# Mutations in a minibinder against a stress-response A/B barrel protein

The binder covers one face of a helix on its target, a bacterial stress-response A/B barrel domain-containing protein. Along this face, charged and polar side chains are interspersed with aliphatic ones. The binder is a helical miniprotein of 93 residues. All structures and binding effects described here are computed predictions, not measurements.

Target sequence: MLETGPVGKVRNACKRCKIGLEMLVHIVCWKYTPETTPAQREEHIARLRVLPNIIPNIVSFEVGADVLHLERSFDTGLVVKYPDRADLDLYTDHPEHQKVAALGKEIADKVVSVDFFV

Starting binder sequence: GGGGRRRSEEREEEERVEIELVDIFALYMRNAENPRGQERALERVRRMIRDPRKRRIIERIVRREMRRMAGNRSEPYYQFLAIVQMLAEAAAQ

Folding the sequences together gives this model.
């Protein structure tokens, strides 16, 4: 069970899947339009929450409504972790994701994101 | 799994049922101030539940999601799933 070297990793030593830069973190925040109703917000969150049940190879998926309501706060936040960039690309291009992304685009004034390795 | 074609088809049916539940939830929420509209949304749930195969899938989905959302029980979707659970349990009697 010895795996060392440029490519090899000690799989037994990392049970949290945080070795090297293999994990890609995807963060998205939405600020909804003033016309967006509470029902539309909850629909958007519920549809996002379903995606990890349909799209494979997602390490972790968290979505929720903002609770601080600061002037700089957005309304809904999403944090997703993937094993690598290829899995992010599969998520991004997935038809079910594209449907939810289209809804988000329709009901939000601003959408911001950042993607980085951990 | 290479030989999981039958399991793959069952997963696809579960995915369709899960999407349908969210579609119904969206309708339910749009009708928050319209009891007749809310009842029409719940009738769609009852129609799925009349099929024993879909009822079992719904029961599995609801248990899984309500467990995952145990820290968020005030969310409208959690409350909707609780209603769906009650409808499915009643139909199983």
């Amino acid at each position: 069970m010895l795996e060392t070297g440029p490519v090899g990793k000690v799989r037994n030593a990392c049970k949290r899947c945080k070795i090297g830069l293999e994990m890609l973190v995807h963060i998205v925040c939405w600020k909804y339009t003033p016309e967006t109703t509470p029902a539309q917000r909850e629909e958007h969150i519920a549809r996002l929450r379903v995606l990890p049940n349909i799209i494979p190879n997602i390490v972790s998926f968290e979505v929720g409504a903002d609770v601080l309501h600061l002037e700089r706060s957005f309304d809904t936040g999403l944090v997703v972790k993937y094993p690598d960039r290829a899995d992010l690309d599969l998520y991004t291009d997935h038809p079910e994701h594209q449907k939810v992304a289209a809804l988000g685009k329709e009901i939000a004034d601003k959408v911001v994101s950042v993607d980085f390795f951990v | 799994g290479g030989g999981g074609r039958r399991r793959s088809e069952e997963r696809e049916e579960e995915e369709r049922v899960e999407i349908e539940l969210v579609d119904i939830f969206a309708l339910y929420m749009r009708n928050a101030e319209n009891p007749r509209g809310q009842e029409r949304a719940l009738e769609r749930v009852r129609r799925m539940i009349r099929d024993p195969r879909k009822r079992r899938i719904i029961e599995r989905i609801v248990r899984r999601e309500m467990r995952r959302m145990a820290g968020n029980r005030s969310e409208p979707y959690y409350q909707f799933l609780a209603i769906v659970q009650m409808l499915a349990e009643a139909a199983a009697q």

In the starting model, binder helix 1 runs along the target from Ala39 to Ile54. Helix 3 meets target Arg49 and Asn53, while the following loop and the start of helix 4 lie against target Glu42, Ala46 and Arg49. Each step mutates the template, meaning the best design so far, and is compared with it.

## Step 1: M29V

M29V is predicted to bind more tightly than the template. Met29, on binder helix 1, rests against target Ala39 and Glu42, whereas valine reaches only Ala39 in this model. The contacts do not explain the gain, though a short, rigid side chain may cost less to immobilize. Val29 is carried forward.

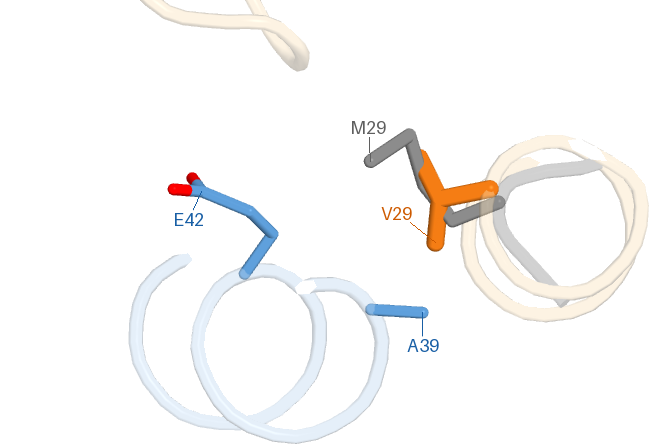
M29V beside target Ala39 and Glu42, with the old side chain in gray, the new one in orange and target residues in blue. Throughout, dashed lines are the polar contacts of just the one model drawn; the text goes by what most predictions agree on, which may be fewer bonds.

## Step 2: V22W

Versus the template, the V22W variant is expected to be a much weaker binder. Val22 sits midway along the contact face of helix 1, against target Ala46, Arg47 and Val50. With tryptophan there, no reliable complex emerges. The indole is probably too large for the space between the two helices, and Val22 stays.

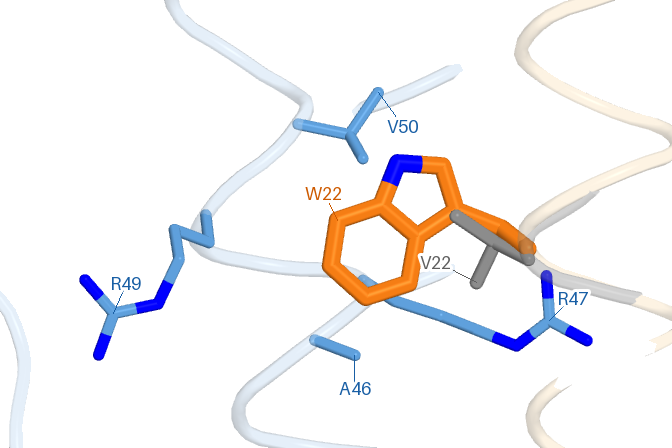
V22W overlaid on the template's pose, with target Ala46, Arg47, Arg49 and Val50.

## Step 3: R30F

If R30F is tested, it is predicted to fall far behind the template. Arg30 on helix 1 forms a salt bridge with target Glu43, and the mutant cannot be placed on the target with confidence. Phenylalanine offers the carboxylate a nonpolar ring in place of a countercharge, a likely reason for the loss. The mutation is dropped.

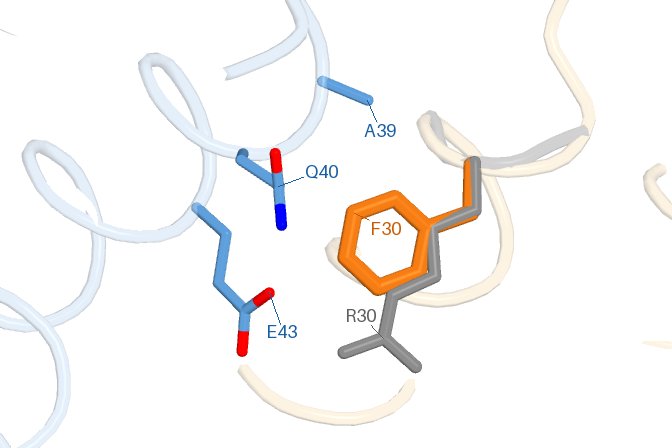
R30F overlaid on the template's pose, near target Ala39, Gln40 and Glu43.

## Step 4: R64D

Checked in silico, R64D looks like a large downgrade. Arg64 on helix 3 only grazes target Asn53, yet the aspartate variant has no well-defined binding mode. So slight a contact cannot account for the result. Reversing the charge next to the binder's own Glu65 may disturb the local electrostatics. Arg64 is retained.

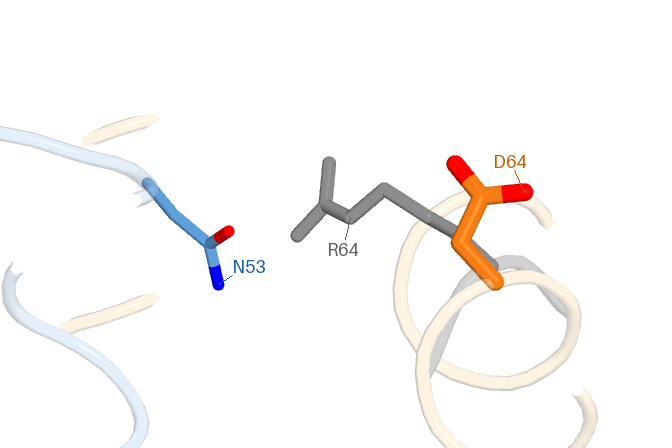
R64D superimposed on the template's pose, with target Asn53.

## Step 5: E18V

The predicted outcome for E18V is a gain of affinity. Glu18 on helix 1 lies against target Val50 and Asn53 and hydrogen-bonds to the latter. Valine gives up that bond but still touches both residues. Elsewhere, binder Arg64 gains a hydrogen bond to Asn53, and binder Tyr77 reaches Val50.

A nonpolar side chain probably suits the surroundings of Val50 better than a carboxylate, which is costly to remove from water. The template now carries M29V and E18V.

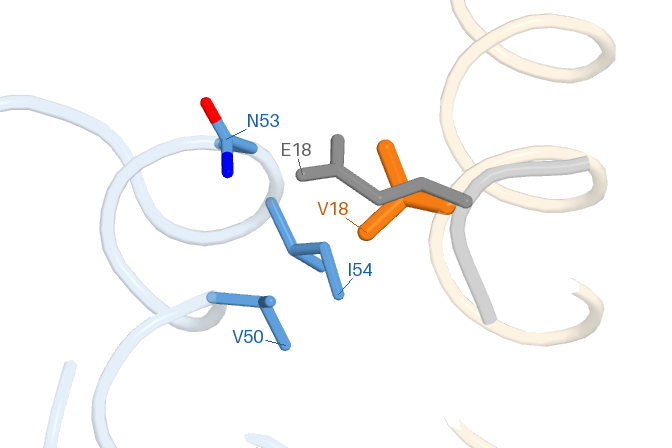
E18V with target Val50, Asn53 and Ile54.

## Step 6: V22Y + D23Q + R68Q

As modelled, the V22Y + D23Q + R68Q mutant looks like a large setback. In the template, Val22 contacts target Ala46 and Arg47, Asp23 pairs with that arginine, and Arg68 on helix 3 hydrogen-bonds to target Asn53. The mutant yields no dependable pose and is set aside. Crowding by tyrosine would agree with V22W, but the other two mutations may contribute.

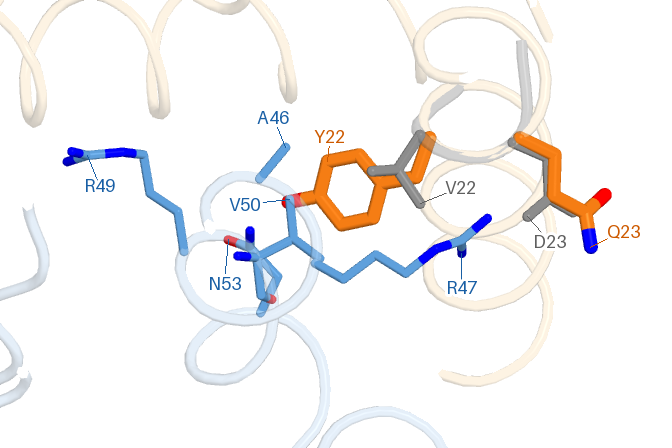
V22Y and D23Q overlaid on the template's pose, with target Ala46, Arg47, Arg49, Val50 and Asn53.

## Step 7: E65Q

E65Q is about indistinguishable from the template in predicted binding. Glu65 on helix 3 hydrogen-bonds to target Asn53, whereas glutamine only brushes Val50 and Asn53. The bond from binder Arg64 to Asn53 also disappears. These bonds may be worth little, or removing the charge may offset their loss. The template is unchanged.

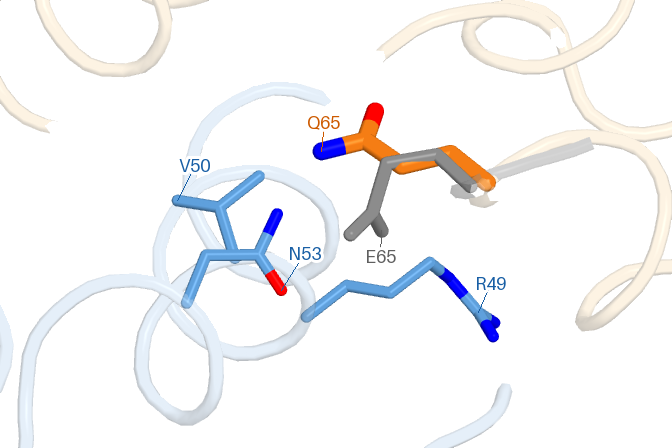
E65Q near target Arg49, Val50 and Asn53.

## Step 8: V18L + D23Q + R64L

Relative to the template, V18L + D23Q + R64L is computed to be far weaker. The mutations enlarge the residue facing target Val50 and Asn53, neutralize the partner of target Arg47, and remove a hydrogen-bond donor to Asn53. No credible complex is obtained, and the loss cannot be assigned to any one of them. None is kept.

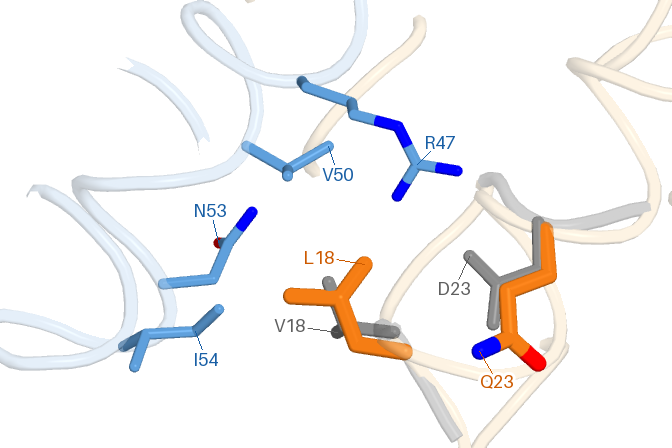
V18L and D23Q superimposed on the template's pose, with target Arg47, Val50, Asn53 and Ile54.

## Step 9: V18I + A26V + M69Q

In a binding test, V18I + A26V + M69Q would be expected to trail the template. On helix 1, Ile18 still meets target Val50 and Asn53, and Val26 meets target Glu43 as alanine does. On helix 3, Gln69 keeps methionine's contact with target Arg49 and adds a hydrogen bond to it.

Target Val50 gains a contact with binder Val22 but loses the one with Tyr77. This exchange suggests that the extra bulk on helix 1 shifts the fit, although no single cause is isolated. The variant is dropped.

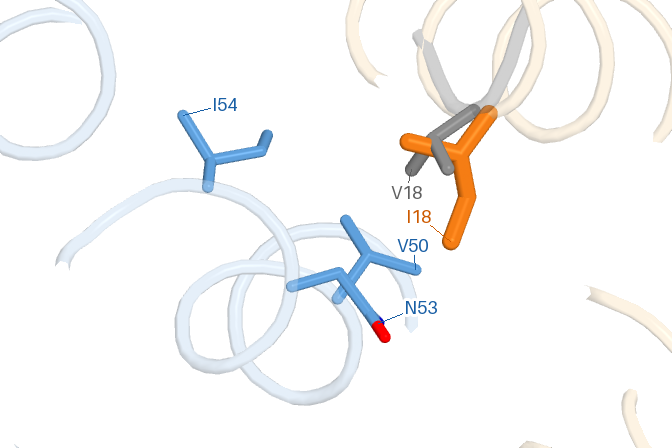
V18I against target Val50, Asn53 and Ile54.

## Step 10: E15Q + V18F + Y77S

By computation, E15Q + V18F + Y77S is a severe downgrade. Gln15 on helix 1 keeps glutamate's contact with target Ile54 and adds a hydrogen bond to the backbone of Asn53. Phe18 stays on target Val50 and Asn53, and binder Val22 gains Val50. On helix 4, however, Ser77 gives up the ring's packing against target Ala46 and Val50 and merely skims Glu42 and Arg49.

Binder Glu65 and Arg68 also lose their bonds to Asn53. The missing ring at 77 and the added bulk at 18 are both plausible causes. The template stands.

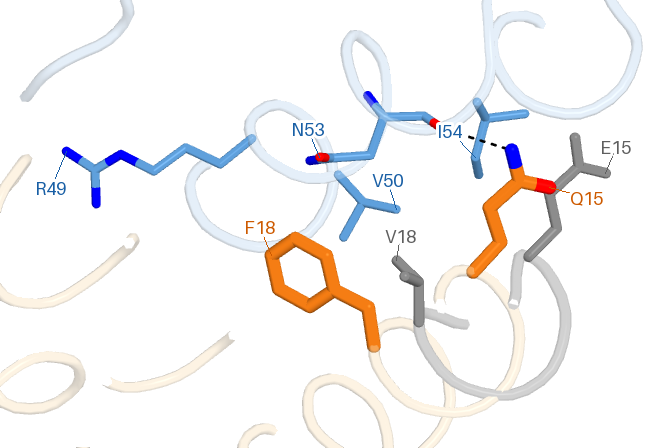
V18F and E15Q with target Arg49, Val50, Asn53 and Ile54.

## Step 11: R64Q

For R64Q, the prediction is a large loss of affinity. Arginine's hydrogen bond to target Asn53 gives way to a marginal contact, while binder Val18 newly touches target Ile54. The same bond vanishes without penalty in step 7, so its loss is an incomplete explanation. Together with R64D, the result suggests that arginine's positive charge or length matters, and Arg64 stays.

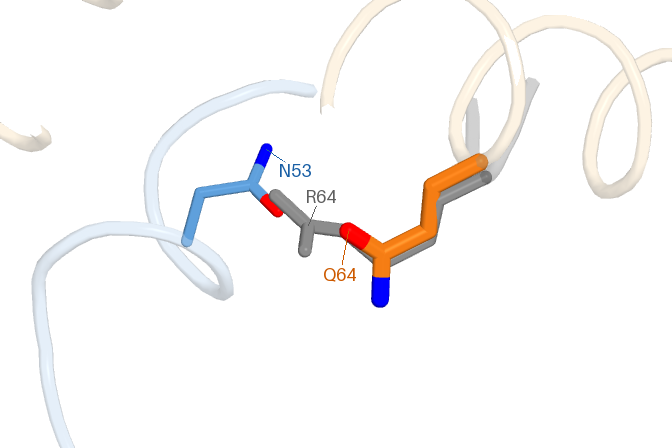
R64Q beside target Asn53.

## Step 12: E75D

The E75D mutant looks much worse than the template in the prediction. Glu75, in the loop before helix 4, forms a salt bridge with target Arg49. Aspartate has the same charge but is one methylene shorter, and the variant has no trustworthy pose. The bridge may depend on glutamate's reach. Glu75 is retained.

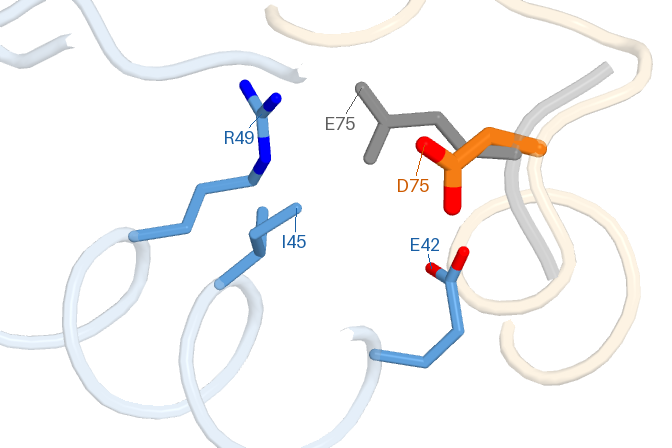
E75D overlaid on the template's pose, with target Glu42, Ile45 and Arg49.

## Step 13: M69D

M69D is predicted to bind more loosely than the template. Binder Met69 lies against target Arg49, whereas aspartate makes no lasting contact with the target despite its complementary charge. A new contact between binder Val18 and target Ile54 does not compensate. Methionine's long nonpolar chain probably packs along the arginine in a way that aspartate cannot, and it is kept.

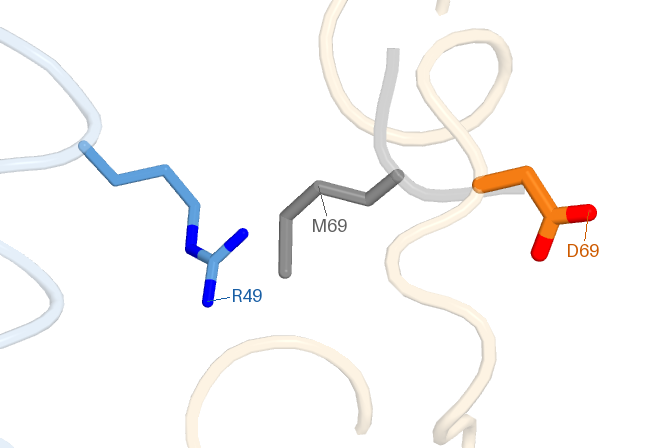
M69D beside target Arg49.

## Step 14: E15M + F25L + R68K

Against the template, E15M + F25L + R68K is modelled as a far weaker binder. Of the binder residues replaced, Glu15 touches target Ile54, Phe25 on helix 1 covers target Glu42 and Ala46, and Arg68 bonds to target Asn53. The variant's placement is uncertain. Leucine may cover less surface than the ring, and lysine may not reproduce arginine's bonding geometry, but the effects cannot be separated. All three mutations are dropped.

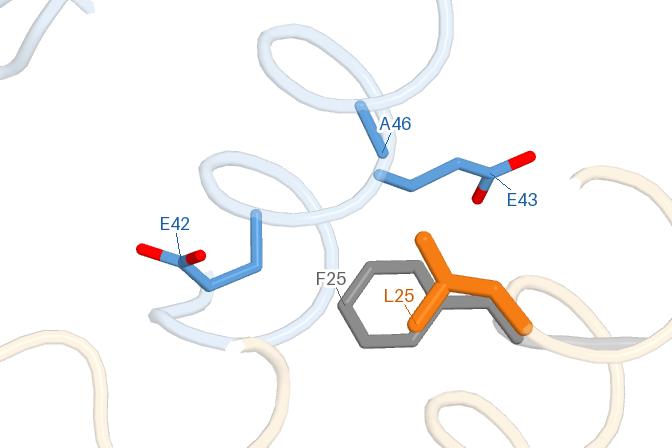
F25L with target Glu42, Glu43 and Ala46.

## Step 15: N72M

If tested, N72M is expected to come out about level with the template. Asn72, in the binder loop after helix 3, hardly reaches target Arg49, while methionine settles against it. The added contact brings no clear benefit, perhaps because ordering a flexible side chain costs as much as it returns. The template keeps Asn72.

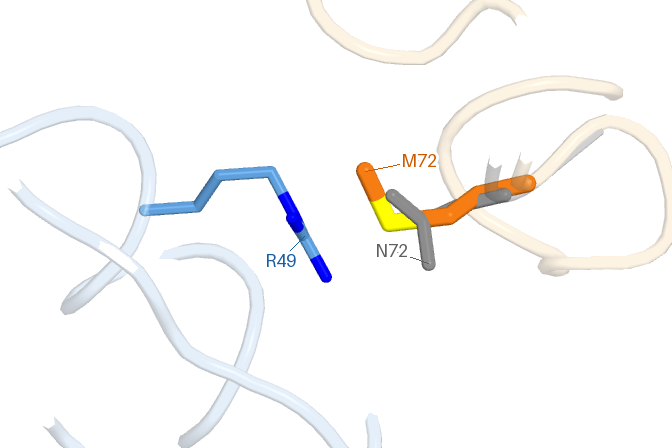
N72M beside target Arg49.

## Step 16: V18A + V22I + Q85L

Evaluated in silico, V18A + V22I + Q85L looks like a major downgrade. Ala18 loses valine's packing against target Val50 and Asn53, leaving only a faint contact with Val50. Ile22 keeps target Ala46 and Arg47 and adds Val50. Position 85 on helix 4 has no persistent target contact as either residue. Underfilling at position 18 is a reasonable explanation, though it is not tested alone. The variant is set aside.

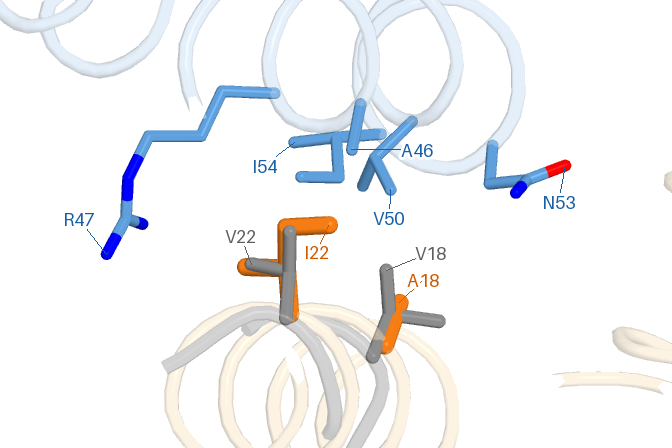
V22I and V18A with target Ala46, Arg47, Val50, Asn53 and Ile54.

## Step 17: E15A + E65Q + Y77F

The predicted result of E15A + E65Q + Y77F is a gain of affinity. Ala15 preserves the contact with target Ile54, and Phe77 preserves those with target Ala46 and Val50. Gln65 hydrogen-bonds to target Asn53, as glutamate does, and also to the backbone of Arg49. Binder Val18 gains Ile54, and Val22 gains Val50.

Removing two charges and a hydroxyl may make this largely nonpolar patch easier to bury. Since E65Q alone is neutral, the gain presumably involves one or both of the other mutations, possibly in concert with it. All three enter the template.

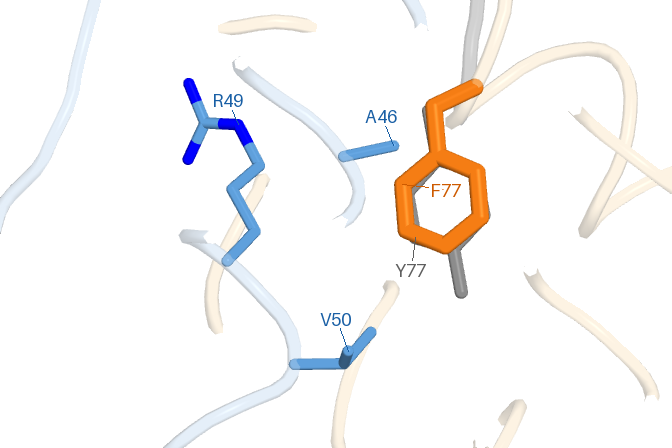
Y77F with target Ala46, Arg49 and Val50.

## Step 18: D23Q

In the model, the D23Q mutant looks like a setback. Asp23 on helix 1 forms a salt bridge with target Arg47, which neutral glutamine scarcely contacts. Loss of the charge pair is the likely cause, and it may also contribute to the results of steps 6 and 8. Asp23 stays.

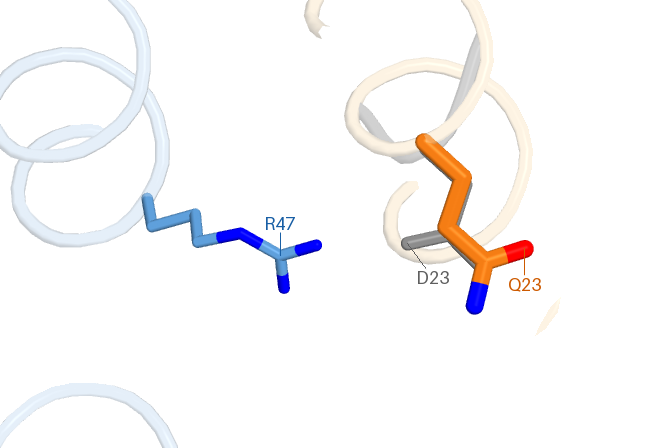
D23Q beside target Arg47.

## Final design: E15A + E18V + M29V + E65Q + Y77F

The best design overall is the variant from step 17. It is predicted to bind far better than the starting design, and its interface is modelled with confidence.

Final binder sequence: GGGGRRRSEEREEEARVVIELVDIFALYVRNAENPRGQERALERVRRMIRDPRKRRIIERIVRRQMRRMAGNRSEPFYQFLAIVQMLAEAAAQ

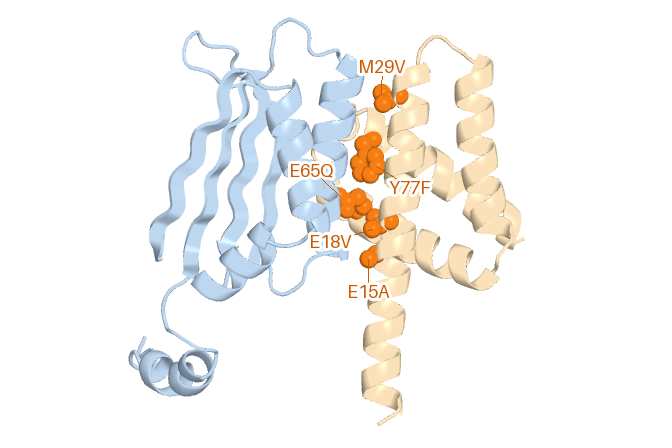
The whole final complex, with the target in pale blue, the binder in pale orange and the side chains that differ from the start as orange spheres.

## What the target wants from a binder

The predictions favor compact nonpolar side chains along binder helix 1. Val18 covers target Val50, Asn53 and Ile54, Val22 meets Arg47 and Val50, and Val29 meets Ala39 and, in the final model, Glu42. Binder Ala15, Ile19 and Ala26 complete this face, with Phe25 and Phe77 both resting on target Ala46. Single mutations support valine over glutamate at 18, tryptophan at 22 and methionine at 29. The other preferences rest on combined mutations or on contacts alone.

Around this core, the models favor an opposite charge for three target residues: binder Asp23 for Arg47, Arg30 for Glu43, and Glu75 for Arg49. On helix 3, they favor methionine at 69 alongside target Arg49 and arginine at 64, which joins Gln65 and Arg68 in hydrogen bonding to target Asn53.

The predictions argue against a large aromatic residue at 22, removing the charge at 23, 30 or 64, and a short acidic side chain at 69 or 75. Every combination that replaces Val18 or removes the ring at 25 or 77 also fares worse. An added contact or hydrogen bond does not by itself signal a gain in predicted affinity.